The surface we are looking at belongs to a DUF6966 domain-containing protein from Gammaproteobacteria. It is a patch of helices and loops, where aromatic rings and methionines lie alongside acidic side chains and exposed backbone. Covering it is a helical minibinder of 66 residues.

Here is the target: MTNPQNQLNELIAHLAALTDILALDPDSHWGTHFRNCLATARALAGSSHVGDELTGLACSVMSVYGGMGSFNDYAPWQNGRFIAGMESLDEASNRVYMAAQAIRLRDATDVD

And here is the starting binder: NRKEFLRREIAITEWRMERAVNFARAVAAAADDDDDYYYYYYKYFDPDYYGYLLSTFLSLQRELAA

This is the structural model for those sequences.
């Protein structure tokens, strides 16, 4: 059973990795979204009420994933090729989603 | 030019198709046990989105070959 602080720390680690990759595309609004999520996550880690807001943060992170037009549709194409250094984008993106989903699923079972 | 546009769109569409498959695989692999793998895979694999991508991919390839 993973406590909320450990779940938040894992999410922070994955958000940091993703935002470092997205910084290679400085014009992308996706980088802005995940940097905001990361800042919120770090502020929450310093607070006494992690459990109260953790599900809301996870939902905010997950809100950009989906189909056409979503973050899953993002393709970092520039100057006739994919941006160099983006080889790990897919894995980093999926790790963030899985960490956020684990938070949502645990909170849903804890509400009983 | 038109051929450069088509090559870009083909590459981007293929990238999106790979991401869609990898997303479903990653979430399904994180499931509690292997018996539920295909249940979770098809829960996170969007066949309408992927079908659109595949149709677009094939259409672009036909036009480039013309």
């Amino acid at each position: 059973m993973t406590n909320p602080q450990n779940q938040l720390n894992e999410l922070i680690a994955h958000l940091a990795a993703l935002t470092d990759i997205l910084a290679l595309d400085p014009d992308s609004h996706w980088g802005t979204h995940f940097r905001n999520c990361l800042a919120t996550a770090r502020a929450l880690a310093g607070s006494s009420h992690v459990g109260d807001e953790l599900t809301g943060l996870a939902c905010s992170v997950m809100s950009v994933y989906g189909g056409m037009g979503s973050f899953n549709d993002y393709a970092p194409w520039q100057n006739g090729r994919f941006i160099a250094g983006m080889e790990s984008l897919d894995e980093a993106s999926n790790r963030v989603y899985m960490a956020a989903q684990a938070i949502r699923l645990r909170d849903a079972t804890d509400v009983d | 030019n038109r051929k450069e546009f088509l090559r870009r769109e083909i590459a981007i569409t293929e990238w999106r198709m790979e991401r869609a498959v990898n997303f479903a695989r990653a979430v399904a692999a994180a499931a509690d046990d292997d018996d539920d793998y295909y249940y979770y895979y098809y829960k996170y694999f969007d066949p309408d989105y992927y079908g659109y991508l595949l149709s677009t991919f094939l259409s672009l390839q036909r036009e480039l070959a013309a």

The binder's first helix runs from the target's loop residues Trp77 and Phe82, past Asp73 and Asp90, to Tyr97 and Met98. Its second helix reaches the target's Tyr97 and Gln101, and its third meets Gly67, Met68 and Asp73. All structures and binding changes here are computed rather than measured, and reflect how a model judges each variant's interface.

## Tyr49Ser

Tyr49Ser is predicted to be unfavorable for binding. In the starting design, this tyrosine on the third helix rests against the target's Gly67, Met68 and Asp73, and hydrogen bonds to that aspartate. Serine keeps a hydroxyl but makes no lasting contact, probably because it is too short. The binder's Tyr52 also loses the target's Met68. We keep the tyrosine.

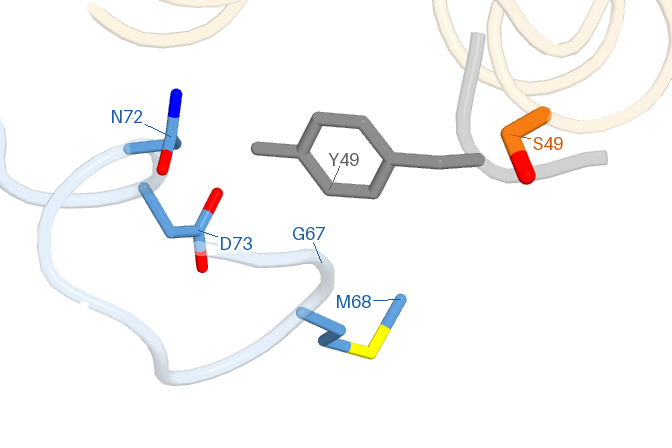
Tyr49Ser, with the old side chain in gray, the new one in orange, and target residues including Gly67, Met68 and Asp73 in blue. Only one of the repeated predictions is pictured each time, with dashes for its possible hydrogen bonds; the text counts only contacts that most of the models share.

## Arg19His

Arg19His seems to diminish predicted affinity sharply. From the first helix, arginine hydrogen bonds to the target's backbone at Phe71, Asn72 and Tyr74, bonds to Ser93, and forms a salt bridge with Asp90. Histidine manages hydrogen bonds to Asn72 and Asp90, but the rest of that network goes. A shorter, mostly neutral side chain apparently cannot do the same job, so Arg19 stays.

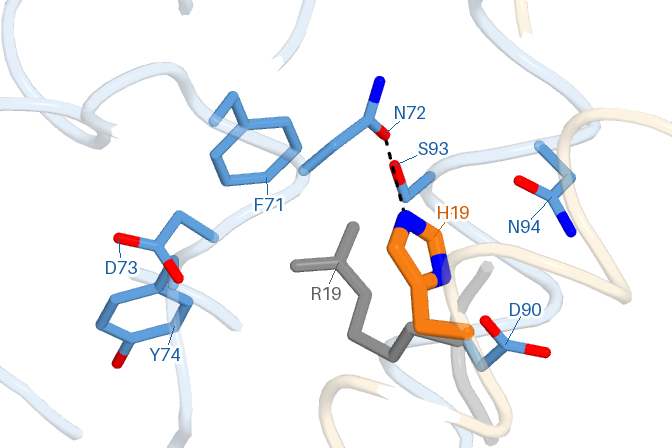
Arg19His among the target's Phe71, Asn72, Tyr74, Asp90 and Ser93.

## Trp15Tyr

Here is the call for Trp15Tyr: predicted binding is up. The tryptophan, on the first helix, lies against the target's Ala75, Pro76 and Phe82 and hydrogen bonds to the backbone of Tyr74. Tyrosine gives up that bond but keeps the packing, and the binder's Arg19 now also presses against the target's Asp90. Perhaps the smaller ring lets its neighbor settle in. We carry Tyr15 forward.

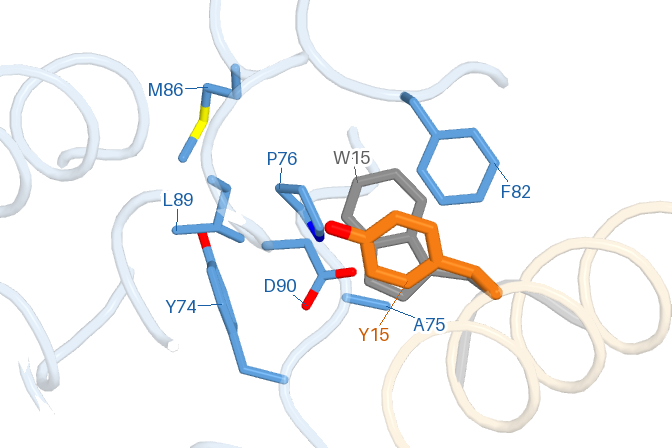
Trp15Tyr beside the target's Tyr74, Ala75, Pro76 and Phe82.

## Ser55Asp

Now take the binder carrying Ser55Asp, which roughly matches the best design so far in modelled binding. Neither residue at this third-helix position holds a contact with the target, so the added charge presumably has little to act on. We stay with serine.

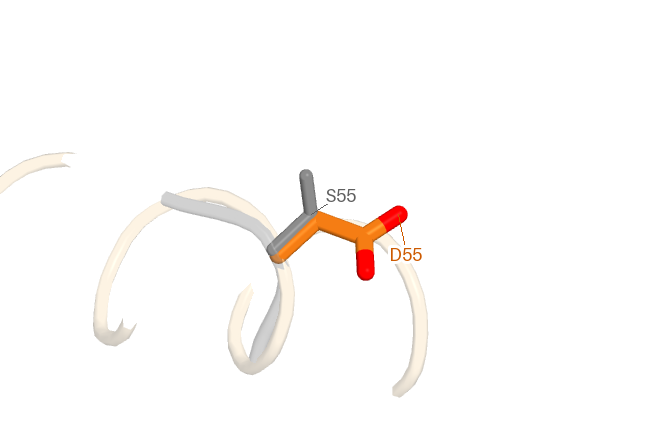
Ser55Asp, with no target residue near enough to draw.

## Tyr15Asp

When Tyr15Asp is introduced into the best design so far, predicted binding declines steeply. The model can no longer place the binder with confidence, so we have no new contacts to inspect. The ring was covering the target's Ala75, Pro76 and Phe82, and a small, charged aspartate is probably a poor partner for that nonpolar surface. Tyr15 stays.

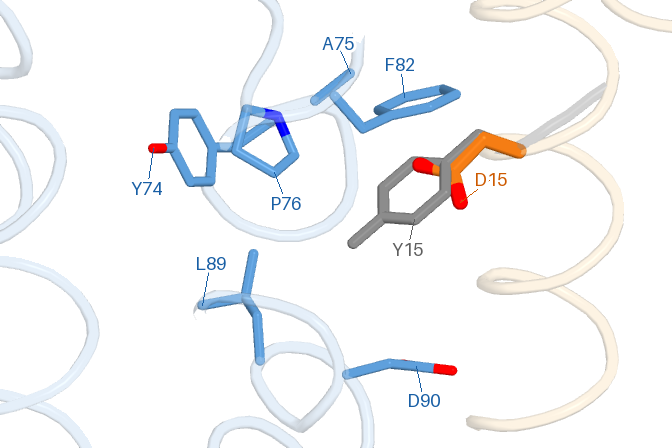
Tyr15Asp laid onto the earlier design's pose, near the target's Ala75, Pro76 and Phe82.

## Phe23Tyr

Phe23Tyr is computed to be strongly unfavorable for binding. Both rings sit against the target's Tyr97 from the first helix, so the contacts do not explain the drop. One possibility is that the added hydroxyl is partly buried without a hydrogen-bond partner. We keep phenylalanine.

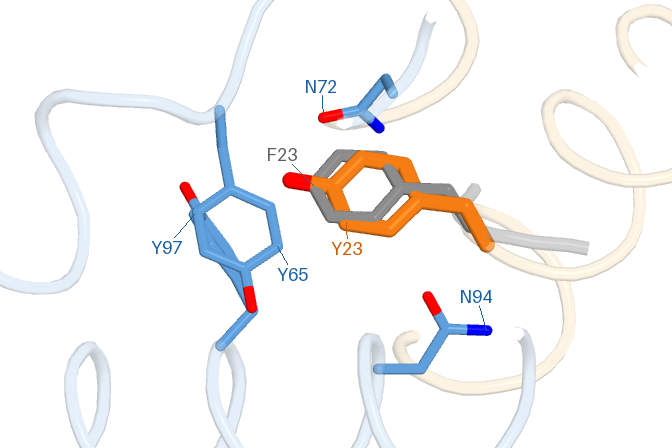
Phe23Tyr with the target's Tyr65, Asn72, Asn94 and Tyr97.

## Ala26Thr

Ala26Thr seems to leave predicted affinity intact. Alanine, further along the first helix, touches the target's Asn94 and Met98, and threonine touches the same pair. There appears to be room for a slightly larger side chain, but no reward for it, and alanine remains.

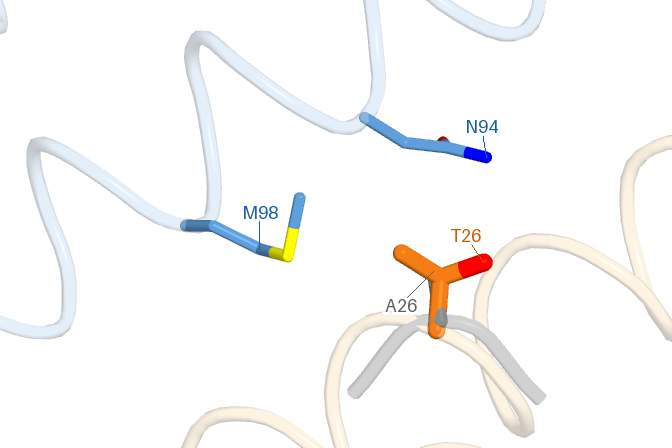
Ala26Thr next to the target's Asn94 and Met98.

## Arg16Glu

For Arg16Glu, the prediction is that binding is far down. This first-helix arginine lies along the target's Asp73, forming a salt bridge with its side chain and a hydrogen bond with its backbone. With glutamate, no reliable bound arrangement emerges. Losing those interactions is the likely cause, and setting one acid beside another may add repulsion. We keep Arg16.

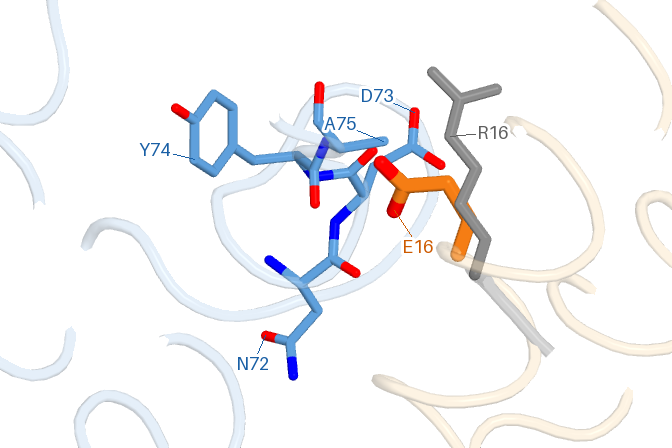
Arg16Glu superimposed on the earlier design's pose, by the target's Asn72, Asp73, Tyr74 and Ala75.

## Tyr49Trp

Next is the binder carrying Tyr49Trp, which is expected to underperform the best design so far. Tryptophan still leans on the target's Met68 and Asp73, but loses Gly67 and the hydrogen bond to Asp73. Elsewhere, the binder's Tyr52 leaves Met68, and its Tyr44 switches hydrogen-bond partners from the target's Gln101 to Tyr97. Tyrosine's particular shape and hydroxyl seem to matter beyond being aromatic, so it stays.

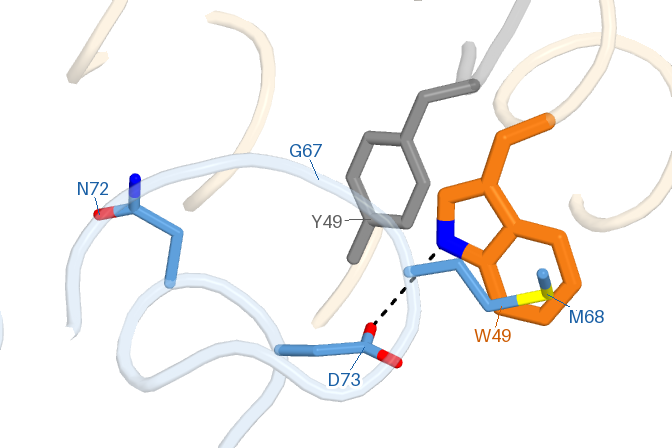
Tyr49Trp alongside the target's Gly67, Met68 and Asp73.

## Ala26Pro

When Ala26Pro goes into the best design so far, modelled binding falls a long way. Position 26 loses its hold on the target's Asn94 and Met98. The binder's Val27 also comes off the target's Tyr97, and its Arg19 loses the bond to Ser93. Proline lacks the backbone hydrogen that a helix relies on, so it plausibly distorts this stretch. We keep alanine.

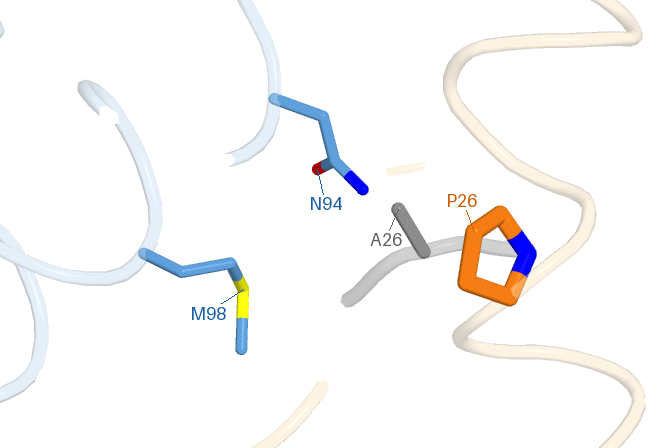
Ala26Pro near the target's Asn94 and Met98.

## Glu18Arg

Glu18Arg is favorable for binding in the prediction. The glutamate, on the first helix, only grazes the target's Asp90, and arginine makes no persistent contact, so no new bond accounts for the gain. A reasonable guess is longer-range electrostatics, with a positive charge replacing a negative one near an acidic surface. We carry Arg18 forward together with Tyr15.

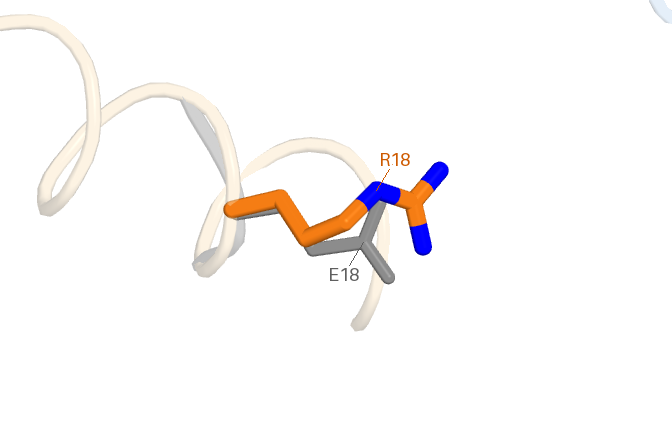
Glu18Arg, with no target residue within drawing range.

## Tyr49Ala

Tyr49Ala appears to diminish computed affinity. Cutting the side chain back to a methyl group removes its packing against the target's Gly67, Met68 and Asp73, along with the hydrogen bond. As with serine, the replacement seems unable to span the gap. Tyr49 stays.

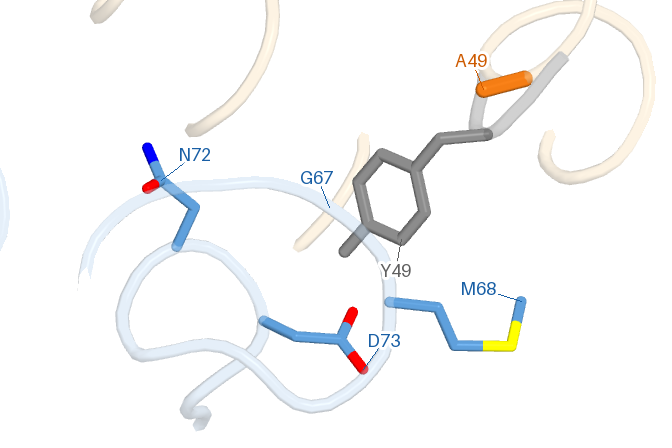
Tyr49Ala opposite the target's Gly67, Met68 and Asp73.

## Phe57Arg

The call for Phe57Arg is that predicted binding is flat. Exchanging an aromatic ring for a positive charge is a big chemical change, but neither side chain engages the target steadily from this spot on the third helix. Positive charge apparently does not help just anywhere. We retain phenylalanine.

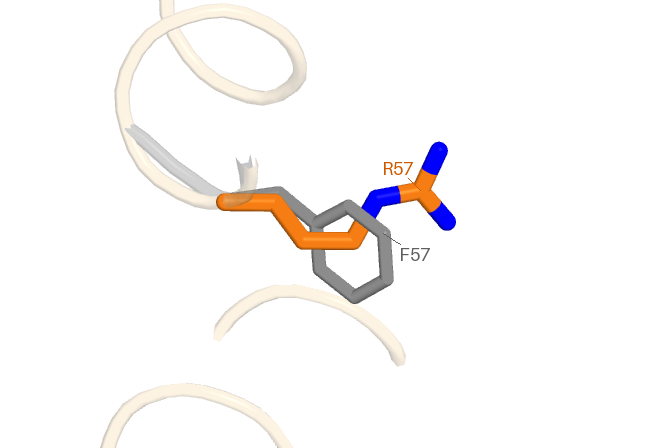
Phe57Arg, with no target residue close enough to appear.

## Asp32Gly

Here we have the binder carrying Asp32Gly, which is predicted to bind about as well as the best design so far. The position lies in the loop after the first helix and has no stable target contact before or after, which may be why it tolerates the change. Asp32 remains.

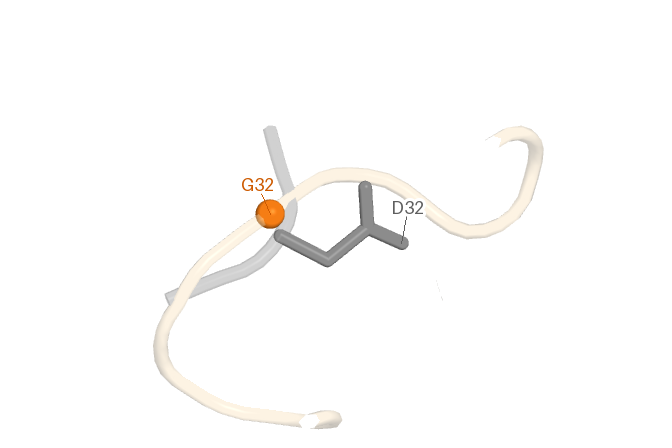
Asp32Gly, too far from the target for any of its residues to be drawn.

## Asp46Thr

With Asp46Thr introduced, expected binding to the target declines. Neither residue keeps contact with the target from this loop between the second and third helices. Yet the binder's Tyr44 loses its hydrogen bond to the target's Gln101, while the binder's Tyr40 picks up the target's Gln101 and Arg104. The effect may be indirect, with aspartate helping the loop position the neighboring helices. We keep Asp46.

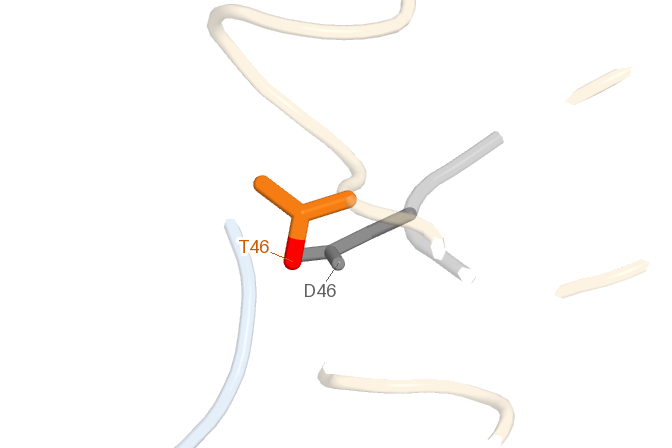
Asp46Thr, with no target residue near enough to include.

## Arg16Ala

Arg16Ala is predicted to be highly unfavorable for binding. Alanine keeps none of arginine's interactions with the target's Asp73, and the binder's Tyr49 stops packing against that aspartate too. No negative charge is added here, which suggests that losing the arginine is costly even without repulsion. Arg16 stays.

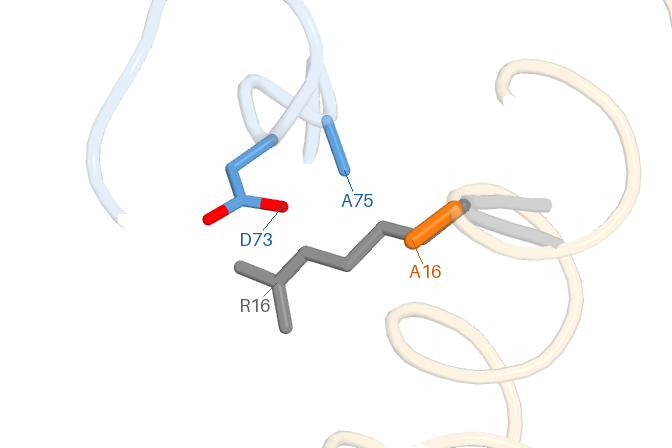
Arg16Ala beside the target's Asp73 and Ala75.

## What this target wants

The best design overall carries Trp15Tyr+Glu18Arg. It is predicted to bind far better than the start, and its interface is modelled with confidence.

Its sequence is: NRKEFLRREIAITEYRMRRAVNFARAVAAAADDDDDYYYYYYKYFDPDYYGYLLSTFLSLQRELAA

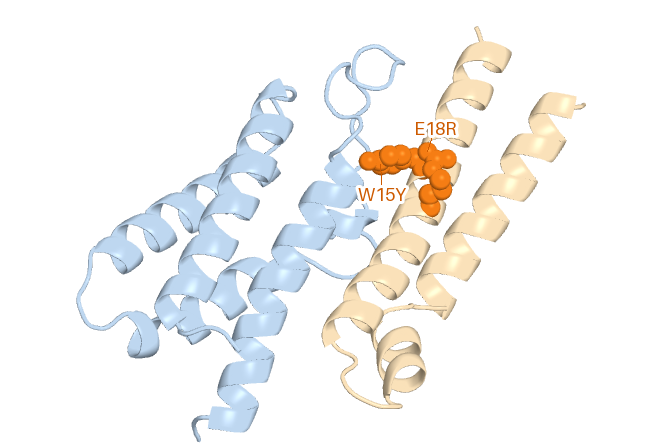
The whole final complex, with the target in pale blue, the binder in pale orange, and the Trp15Tyr+Glu18Arg side chains as orange spheres.

At the center of the interface, the predictions favor two binder arginines: Arg16 for the target's Asp73, and Arg19 for its Asp90, Ser93 and nearby backbone. Both combine reach, positive charge and hydrogen-bond donors. Arginine is also preferred to glutamate at binder position 18, possibly through charge alone.

Around that center, they favor specific aromatic rings on the binder. Position 15 does best with tyrosine against the target's Ala75, Pro76, Trp77 and Phe82. Position 23 prefers phenylalanine to tyrosine against the target's Tyr97. Position 49 prefers tyrosine, which both covers the target's Gly67 and Met68 and bonds to Asp73. Binder position 26, facing the target's Met98, accepts alanine or threonine.

The changes tried at binder positions 32, 55 and 57 make little predicted difference, although Asp46 shows that a residue can matter without a direct contact. Above all, the predictions favor keeping both central arginines, and avoiding an acid at position 15, an added hydroxyl at 23 and a proline at 26.